The target, the head-to-tail stopper from Caudoviricetes: METKSGETTEQVAKQYTYKPLPVTAIQLTEENLWLVAAWTNSRIVRLGTKQDPIDVYEGLDLKTAAGMKRVNFGDYIMYDTQQEKFYRISKEVFESTFDEVA

The starting design, an 89-residue minibinder: QSIEDLSLEAMKRVFFTAGKALDRYKAKEGVKGLKDDDQFKIAFDVANKEFGERGLASKEIVEQLANRIVYNFLAFVKEELEAEAAASQ

Structure prediction before any mutation:
Amino acid sequence: METKSGETTEQVAKQYTYKPLPVTAIQLTEENLWLVAAWTNSRIVRLGTKQDPIDVYEGLDLKTAAGMKRVNFGDYIMYDTQQEKFYRISKEVFESTFDEVA
Amino acid sequence: QSIEDLSLEAMKRVFFTAGKALDRYKAKEGVKGLKDDDQFKIAFDVANKEFGERGLASKEIVEQLANRIVYNFLAFVKEELEAEAAASQ
């Protein structure tokens, strides 16, 4: 019993890739912590306790499309201009997925 | 003008300078004496001196910065109050 459609499936597949879509992102560092916190309206995270007066910063608490996320130093924050939302992406994933535009 | 275009060093300086001014205000008035208008004005005056008066940012950007600074100041105050409450049990 054969299905007779009169057409055969594509015999030779071609390879395609997505069109490049640039993204805006910044890697969180100790040096840019305050600017990134201001830009993203994020809460600065520090370890300091009342017993230890030395401030040690750990990163940011960022509001993302998926809720509040901790951003560690080295992580990337990506901005989706269409949704006007921020996303956190680990350093490993971002650097394996994206290249800087020359 | 956008916040992400501002100087990294100047932004750090504004956060620390305004933070110290807000801490002095809290030390003088106590936590129960903190008022929203005073907090904003303290943060705004520092950010405006660094950016607005020098023509480096619009008034709207300076206001956004003041709000970001106050937000972080209040988060730190809340953490201190929670720690004090736990210690007082």

The site centred on a hydrophobic patch of target helix, made of W34, L35, A38 and W39. Beside it, target loop residues N41 and S42 led into a strand carrying R43 and I44, with the basic R46 and K50 further along. The binder covered the patch with its N-terminal loop and helix 1, and laid helix 3 along the more polar stretch. All structures and binding outcomes here came from computation, and none was measured.

Each step made substitutions in the template, meaning the best design up to that point. Residues below belong to the binder unless marked as the target's.

## Step 1: L8→E/N72→F

L8 rested against target N32 and L35, while N72 hydrogen-bonded to the backbone of target S42 and I44. With L8→E/N72→F, the binder was predicted to grip the target far worse.

No reliable bound arrangement emerged. Glutamate would put a charge beside a target leucine, and a phenylalanine side chain cannot make asparagine's hydrogen bonds, so either substitution could have been responsible.

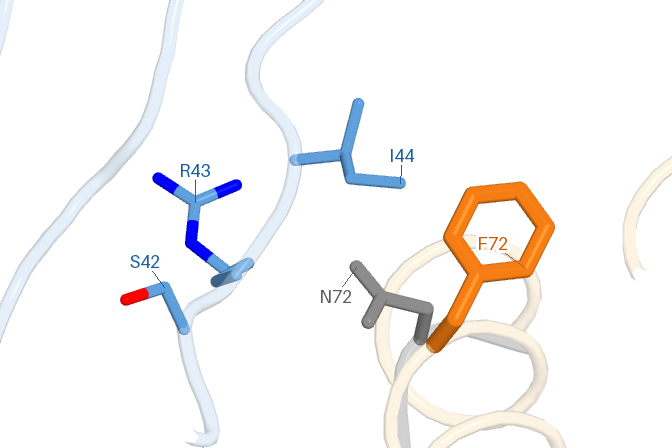
N72→F overlaid on the earlier design's pose near target S42, R43 and I44, with the old side chain gray, the new one orange and target residues blue. Throughout, dashed lines are the polar contacts of just the one model drawn; the description keeps to bonds found in a majority of the models.

## Step 2: F76→D

F76, on helix 3, lay against target R46. The prediction for F76→D: a much worse binder.

The variant could not be placed on the target with confidence. Aspartate might seem a natural partner for arginine, but in this background it apparently could not replace the broad contact of an aromatic ring.

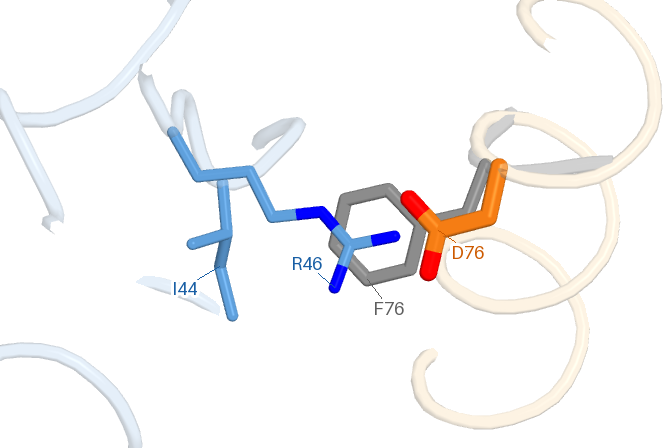
F76→D overlaid on the earlier design's pose, beside target I44 and R46.

## Step 3: E4→L

E4, in the N-terminal loop, leaned on target W39 and hydrogen-bonded to it. Basically, E4→L pushed predicted binding sharply upward, and the variant became the template.

L4 gave up the hydrogen bond but stayed against target W39. Tryptophan's surface is mostly nonpolar, and leucine probably covered it without the cost of stripping water from a carboxylate.

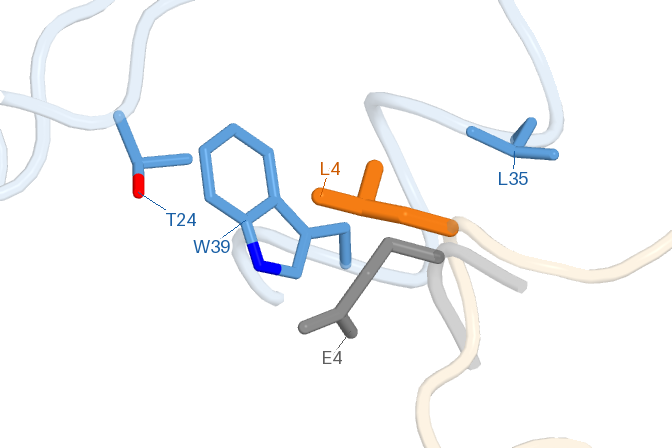
E4→L with target T24, L35 and W39.

## Step 4: N72→E

N72 touched target I44 and bonded to the target backbone there and at S42. The N72→E variant was expected to bind far less tightly than the template.

There was no trustworthy complex to inspect. Asparagine both donates and accepts hydrogen bonds, whereas glutamate is longer, charged and only accepts, so it likely mismatched the target backbone. Losing those bonds would also fit step 1.

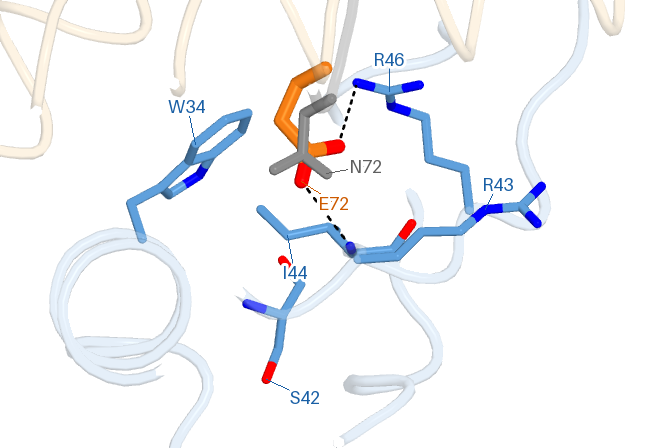
N72→E among target W34, S42, R43, I44 and R46.

## Step 5: R68→A/F76→D

R68, on helix 3, contacted target A38 and N41 and bonded to the backbone of the former. F76 lay on target I44 and R46. With R68→A/F76→D, the modelled binder gripped better, and both substitutions entered the template.

A68 sat against target A38, and D76 formed a salt bridge with target R43. Elsewhere, L4 reached target L35, Y71 reached target N41, and Q64 bonded to the backbone of target W39. Removing the long arginine may have let helix 3 settle closer. F76→D had fared badly alone, so its effect may have depended on L4, A68 or both.

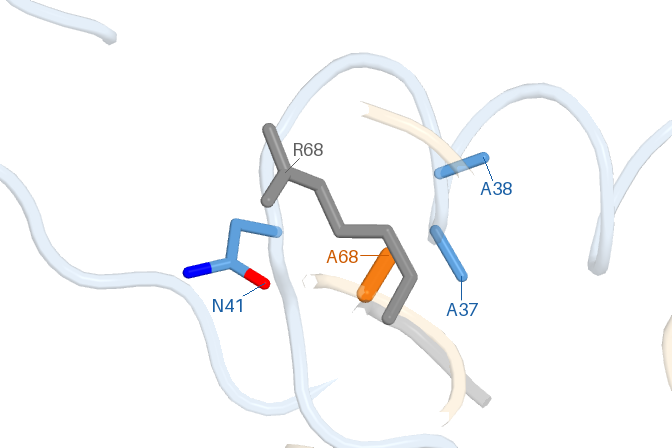
R68→A facing target A37, A38 and N41.

## Step 6: Q64→G/N67→W/A68→K

Along helix 3, Q64 bonded to the backbone of target W39, N67 grazed target N41, and A68 met target A38. The computed result for Q64→G/N67→W/A68→K: a far worse binder.

Neither G64 nor W67 held a lasting contact. K68 recovered the old arginine's interactions, but Y71 came off target N41 and S42, and N72 no longer rested on target I44. Lysine may have propped the helix away, though glycine could also have destabilised it.

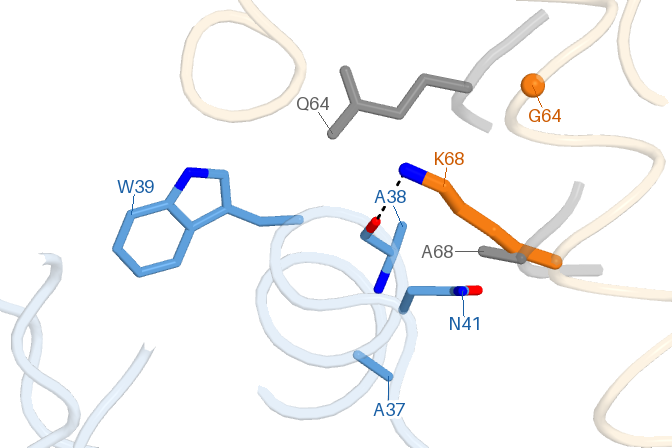
A68→K and Q64→G with target A37, A38, W39 and N41.

## Step 7: A68→Q

The methyl group of A68 faced target A38. On its own, A68→Q drove predicted binding steeply downward.

Q68 touched target A38 and N41, and D76 gained a salt bridge to target K50. However, Q64 lost its backbone bond and Y71 left target N41, undoing contacts that had arrived with alanine. This suggested that a small residue at 68 mattered because it let its neighbours reach the target.

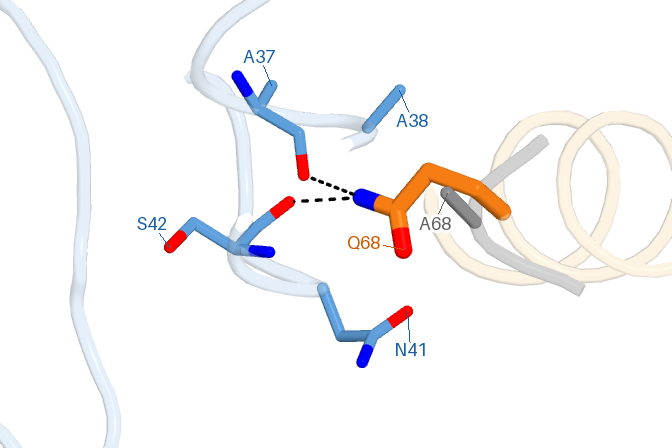
A68→Q beside target A37, A38, N41 and S42.

## Step 8: F15→G/E84→L

F15, on helix 1, spanned target W34, A38 and I44. E84, late in helix 3, had no persistent partner in this template. F15→G/E84→L was expected to bind much less tightly than the template.

G15 only brushed target W34, F16 lost that tryptophan, and Q64 lost its backbone bond. L84 stayed clear of the target, and a new salt bridge from D76 to target R46 did not compensate. The likelier cause was the glycine, which removed a central hydrophobic ring and tends to loosen helices.

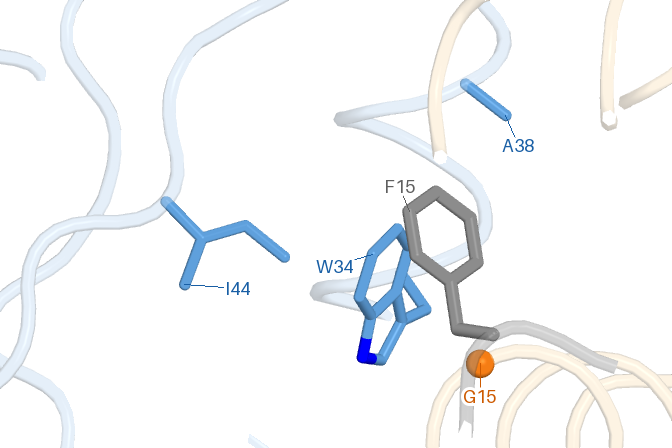
F15→G over target W34, A38 and I44.

## Step 9: F15→Y/T17→K/D76→R

F15 covered target W34, A38 and I44, nearby T17 had no stable contact, and D76 paired with target R43. With F15→Y/T17→K/D76→R, the predicted grip was worse.

Y15 kept the ring's contacts and added a bond to the backbone of target A38, while K17 remained uninvolved. R76 put a positive charge close to target R46, and the backbone bonds from Q64 to target W39 and N72 to target S42 disappeared. Charge repulsion was a plausible cause, though it was not tested alone.

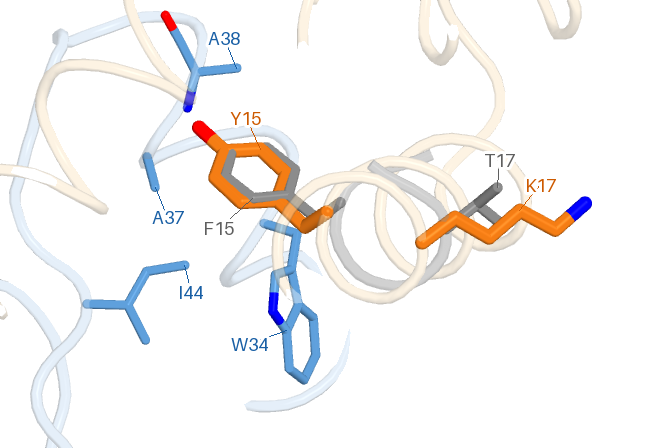
F15→Y and T17→K, shown with target W34, A37, A38 and I44.

## Step 10: K12→E/D23→A/L65→K

On helix 1, K12 lay along target W34 and D23 paired with target K50. L65, on helix 3, skimmed target A38. K12→E/D23→A/L65→K: a far worse binder, by prediction.

No dependable complex was obtained, so contacts could not settle why. Possible reasons included an acid beside the tryptophan ring, the missing salt bridge, and a new charge near the hydrophobic patch.

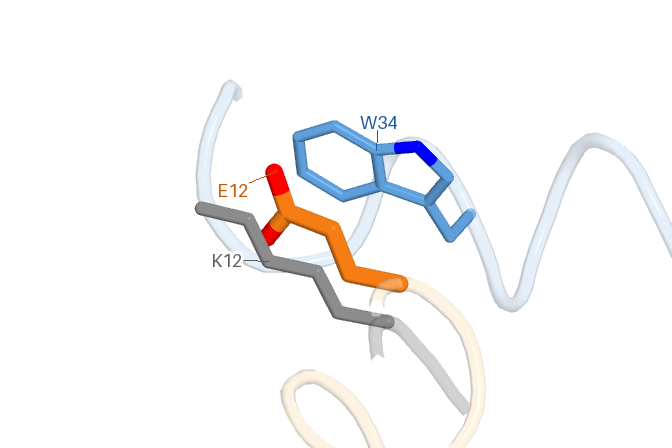
K12→E overlaid on the earlier design's pose, next to target W34.

## Step 11: F16→N/Q64→L/D76→Q

F16 pressed on target W34, Q64 bonded to the backbone of target W39, and D76 bridged to target R43. Together, F16→N/Q64→L/D76→Q pushed computed binding downward.

N16 made only glancing contact with target W34, as did Q76 with target R46, and L64 found no regular partner. Each substitution removed the chemistry behind an interaction (a ring, an amide, a charge), so the cost may have been shared.

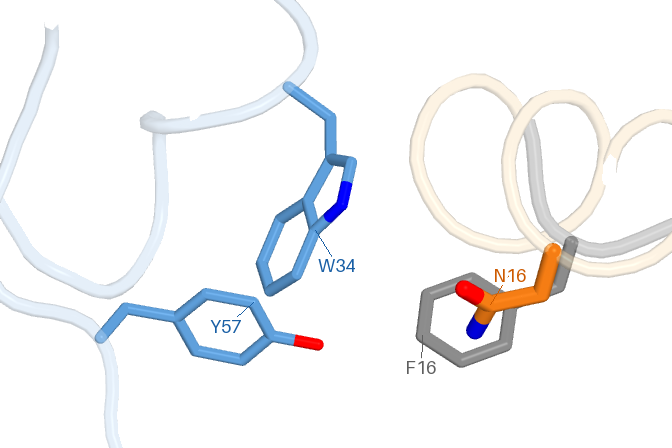
F16→N near target W34 and Y57.

## Step 12: L8→P/L65→I/Y71→F

L8 touched target N32 and L35, L65 grazed target A38, and Y71 lay across target N41, S42 and R43. The L8→P/L65→I/Y71→F variant was expected to bind more tightly than the template, and replaced it.

P8 kept only target N32, while I65 and F71 matched their predecessors' contacts. N72 now also rested on target R43 and hydrogen-bonded to it through both side chain and backbone. A subtle reseating of helix 3 may have helped, but no single substitution could be credited. Proline was probably tolerated because it sat near the start of helix 1.

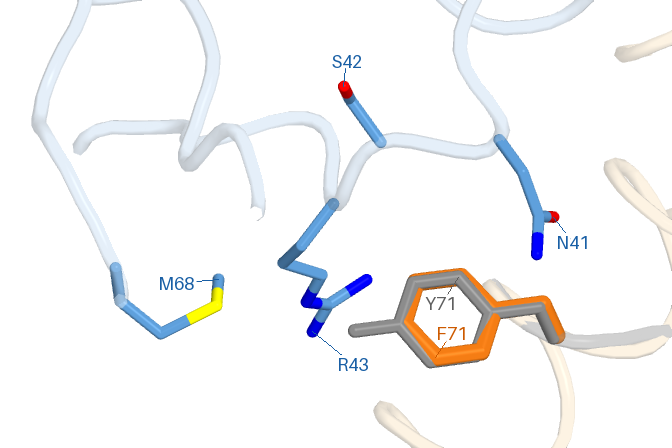
Y71→F with target N41, S42, R43 and M68.

## Step 13: K12→R/N67→H/E80→K

K12 rested on target W34, while N67 and E80 only skirted target N41 and Q51, respectively. With K12→R/N67→H/E80→K, the modelled grip was about the same, and the template stayed.

R12 still covered target W34, as might be expected of another long cation, and H67 and K80 remained marginal. D23 and D76 lost their salt bridges to target K50, suggesting that those pairings contributed little.

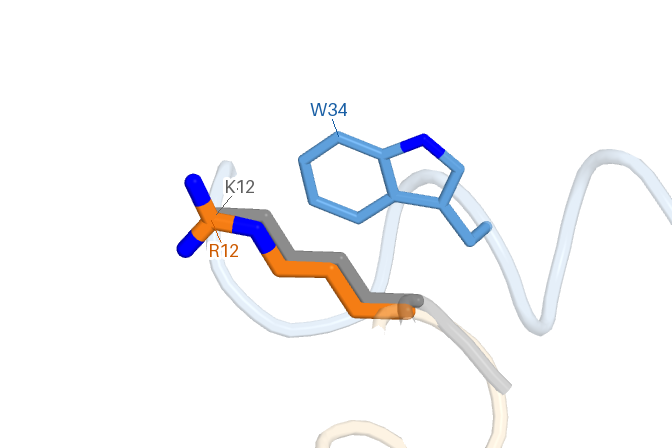
K12→R against target W34.

## Step 14: F15→Y/Q64→R

F15 sat on target W34, A38 and I44, and Q64 bonded to the backbone of target W39. F15→Y/Q64→R: essentially no change in predicted binding, so neither was kept.

R64 preserved the backbone bond, and P8 reached target L35. Y15 again kept the ring's contacts and bonded to the backbone of target A38, perhaps only repaying the cost of burying its hydroxyl. This made tyrosine a less likely cause of the decline in step 9.

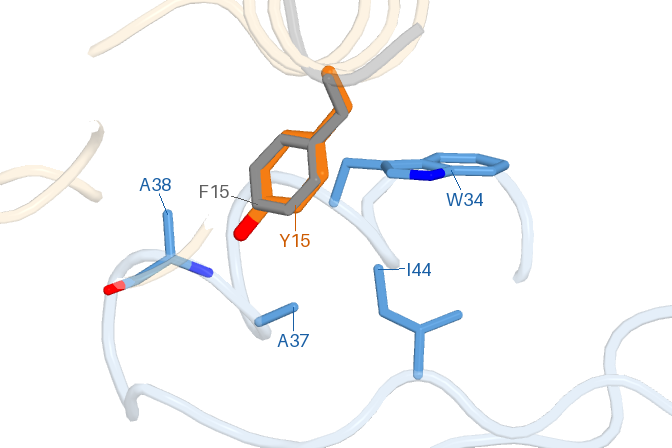
F15→Y among target W34, A37, A38 and I44.

## Step 15: A68→E/F71→N

A68 met target A38, and F71 covered target N41, S42 and R43. Basically, A68→E/F71→N moved modelled binding downward.

E68 contacted target A37, A38 and N41 and bonded to the backbone of target S42, while N71 scarcely reached target N41. L4 lost target L35, and Q64 lost its backbone bond. As with lysine and glutamine, a longer residue at 68 seemed to gain contacts at the expense of others, although the missing ring at 71 may have contributed.

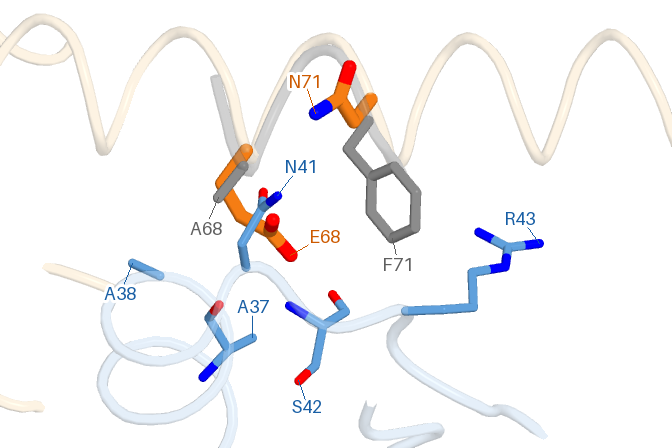
A68→E/F71→N with target A37, A38, N41, S42 and R43.

## Step 16: G33→A/D45→K/F71→K

G33, in a loop, and D45, on helix 2, had no sustained target contact, whereas F71 spanned target N41 to R43. G33→A/D45→K/F71→K was expected to bind about as well as the template, which was retained.

A33 and K45 stayed out of the interface. K71 leaned on target N41 and bonded to its backbone. That may have offset the loss of N72's hydrogen bonds to target R43 and D76's bridge to target K50, or those may simply have mattered little.

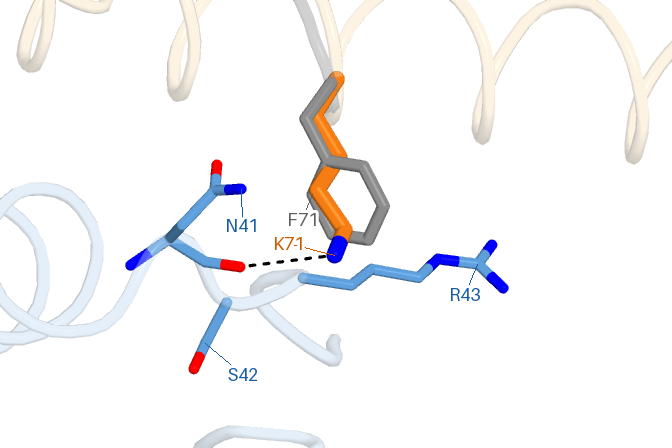
F71→K alongside target N41, S42 and R43.

## Step 17: E79→K

E79, on helix 3, formed a salt bridge with target R43. With E79→K, the binder was predicted to hold on about equally well, and the template kept its glutamate.

K79 found the backbone of target G48 and P8 touched target L35, while N72 lost its contacts with target R43. The flexible lysine probably accommodated the charge reversal by switching partners.

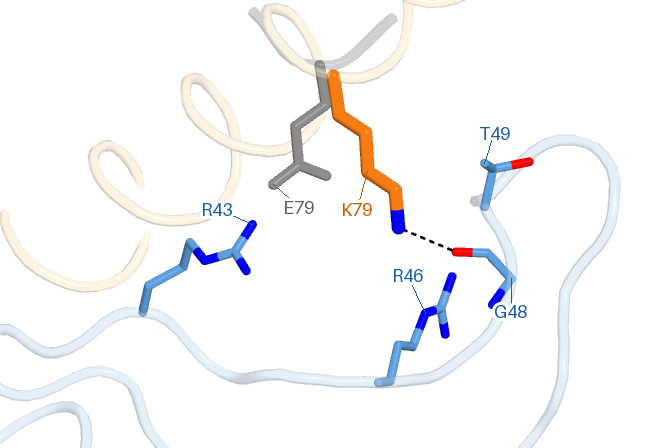
E79→K near target R43, R46, G48 and T49.

## Step 18: F71→K/D76→E

F71 lay over target N41 to R43, and D76 bridged target R43 and K50. F71→K/D76→E: no real change in computed binding, and no change of template.

K71 rested on target N41 and S42, E76 paired only with target K50, and N72 again lost its hydrogen bonds to target R43. Lysine's aliphatic stem could apparently stand in for the ring, while glutamate preserved a charge suited to this basic region.

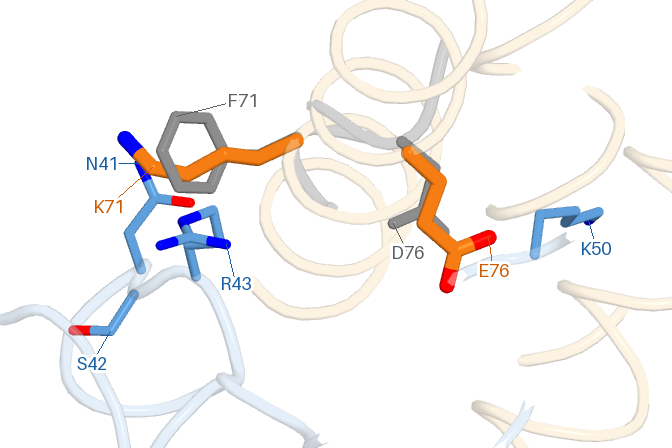
F71→K/D76→E with target N41, S42, R43 and K50.

## Step 19: D23→Y

D23 made a salt bridge from helix 1 to target K50. Basically, D23→Y left predicted binding where it was, and it was not carried forward.

Y23 merely brushed target K50, D76 lost its bridge to that lysine, and N72 no longer leaned on target R43. As in step 13, pairing with this loop lysine seemed dispensable, perhaps because water competes well for such charges.

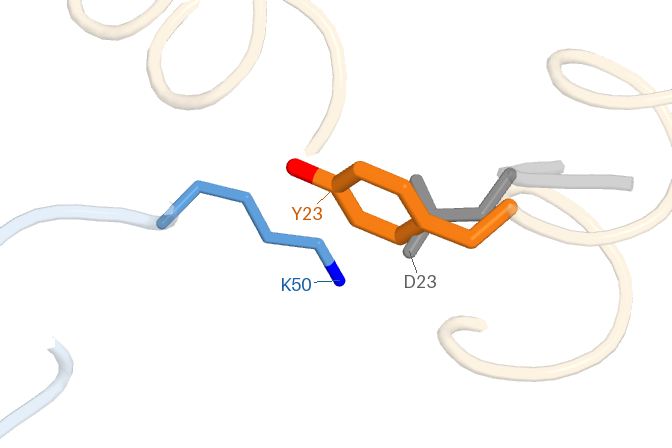
D23→Y beside target K50.

## What this target wants from a binder

The best design overall came from step 12: QSILDLSPEAMKRVFFTAGKALDRYKAKEGVKGLKDDDQFKIAFDVANKEFGERGLASKEIVEQIANAIVFNFLADVKEELEAEAAASQ

It carried E4→L/L8→P/L65→I/R68→A/Y71→F/F76→D and was predicted to bind far better than the start, with a confidently modelled interface.

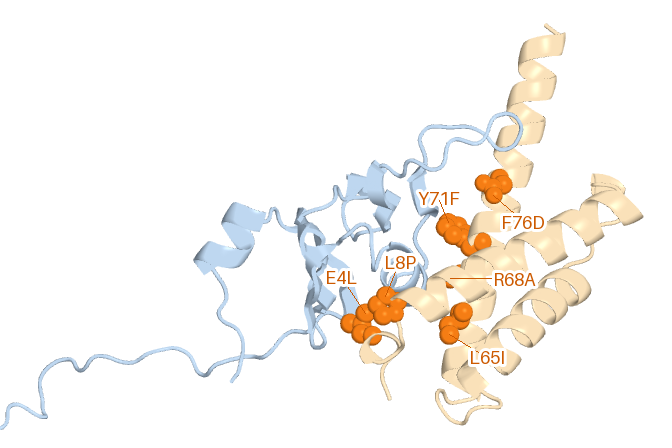
The final complex, with the target pale blue, the binder pale orange and side chains that differ from the start as orange spheres.

The predictions favored nonpolar cover over target W34, L35, A38 and W39, supplied by I3, L4, M11, F15 and F16. Leucine at 4 was the one gain traced to a single substitution. Position 15 appeared to need a ring, either phenylalanine or tyrosine, and position 12 accepted lysine or arginine against target W34.

On helix 3, they favored a small alanine at 68, facing target A38, and asparagine at 72 to bond with the backbone of target S42 and I44. Glutamine or arginine at 64 could reach the backbone of target W39, and position 71 accepted a ring or lysine. An acid at 76 suited the target's basic stretch, but only in designs that also had L4 and A68. The salt bridges from D23 and E79 could each be given up with little predicted effect.

The predictions argued against longer side chains at 68 and against replacing N72. With less certainty, since these substitutions came in groups, they also disfavored removing the rings at 15 or 16, adding acids beside the hydrophobic patch, and placing a positive charge at 76 next to target R46.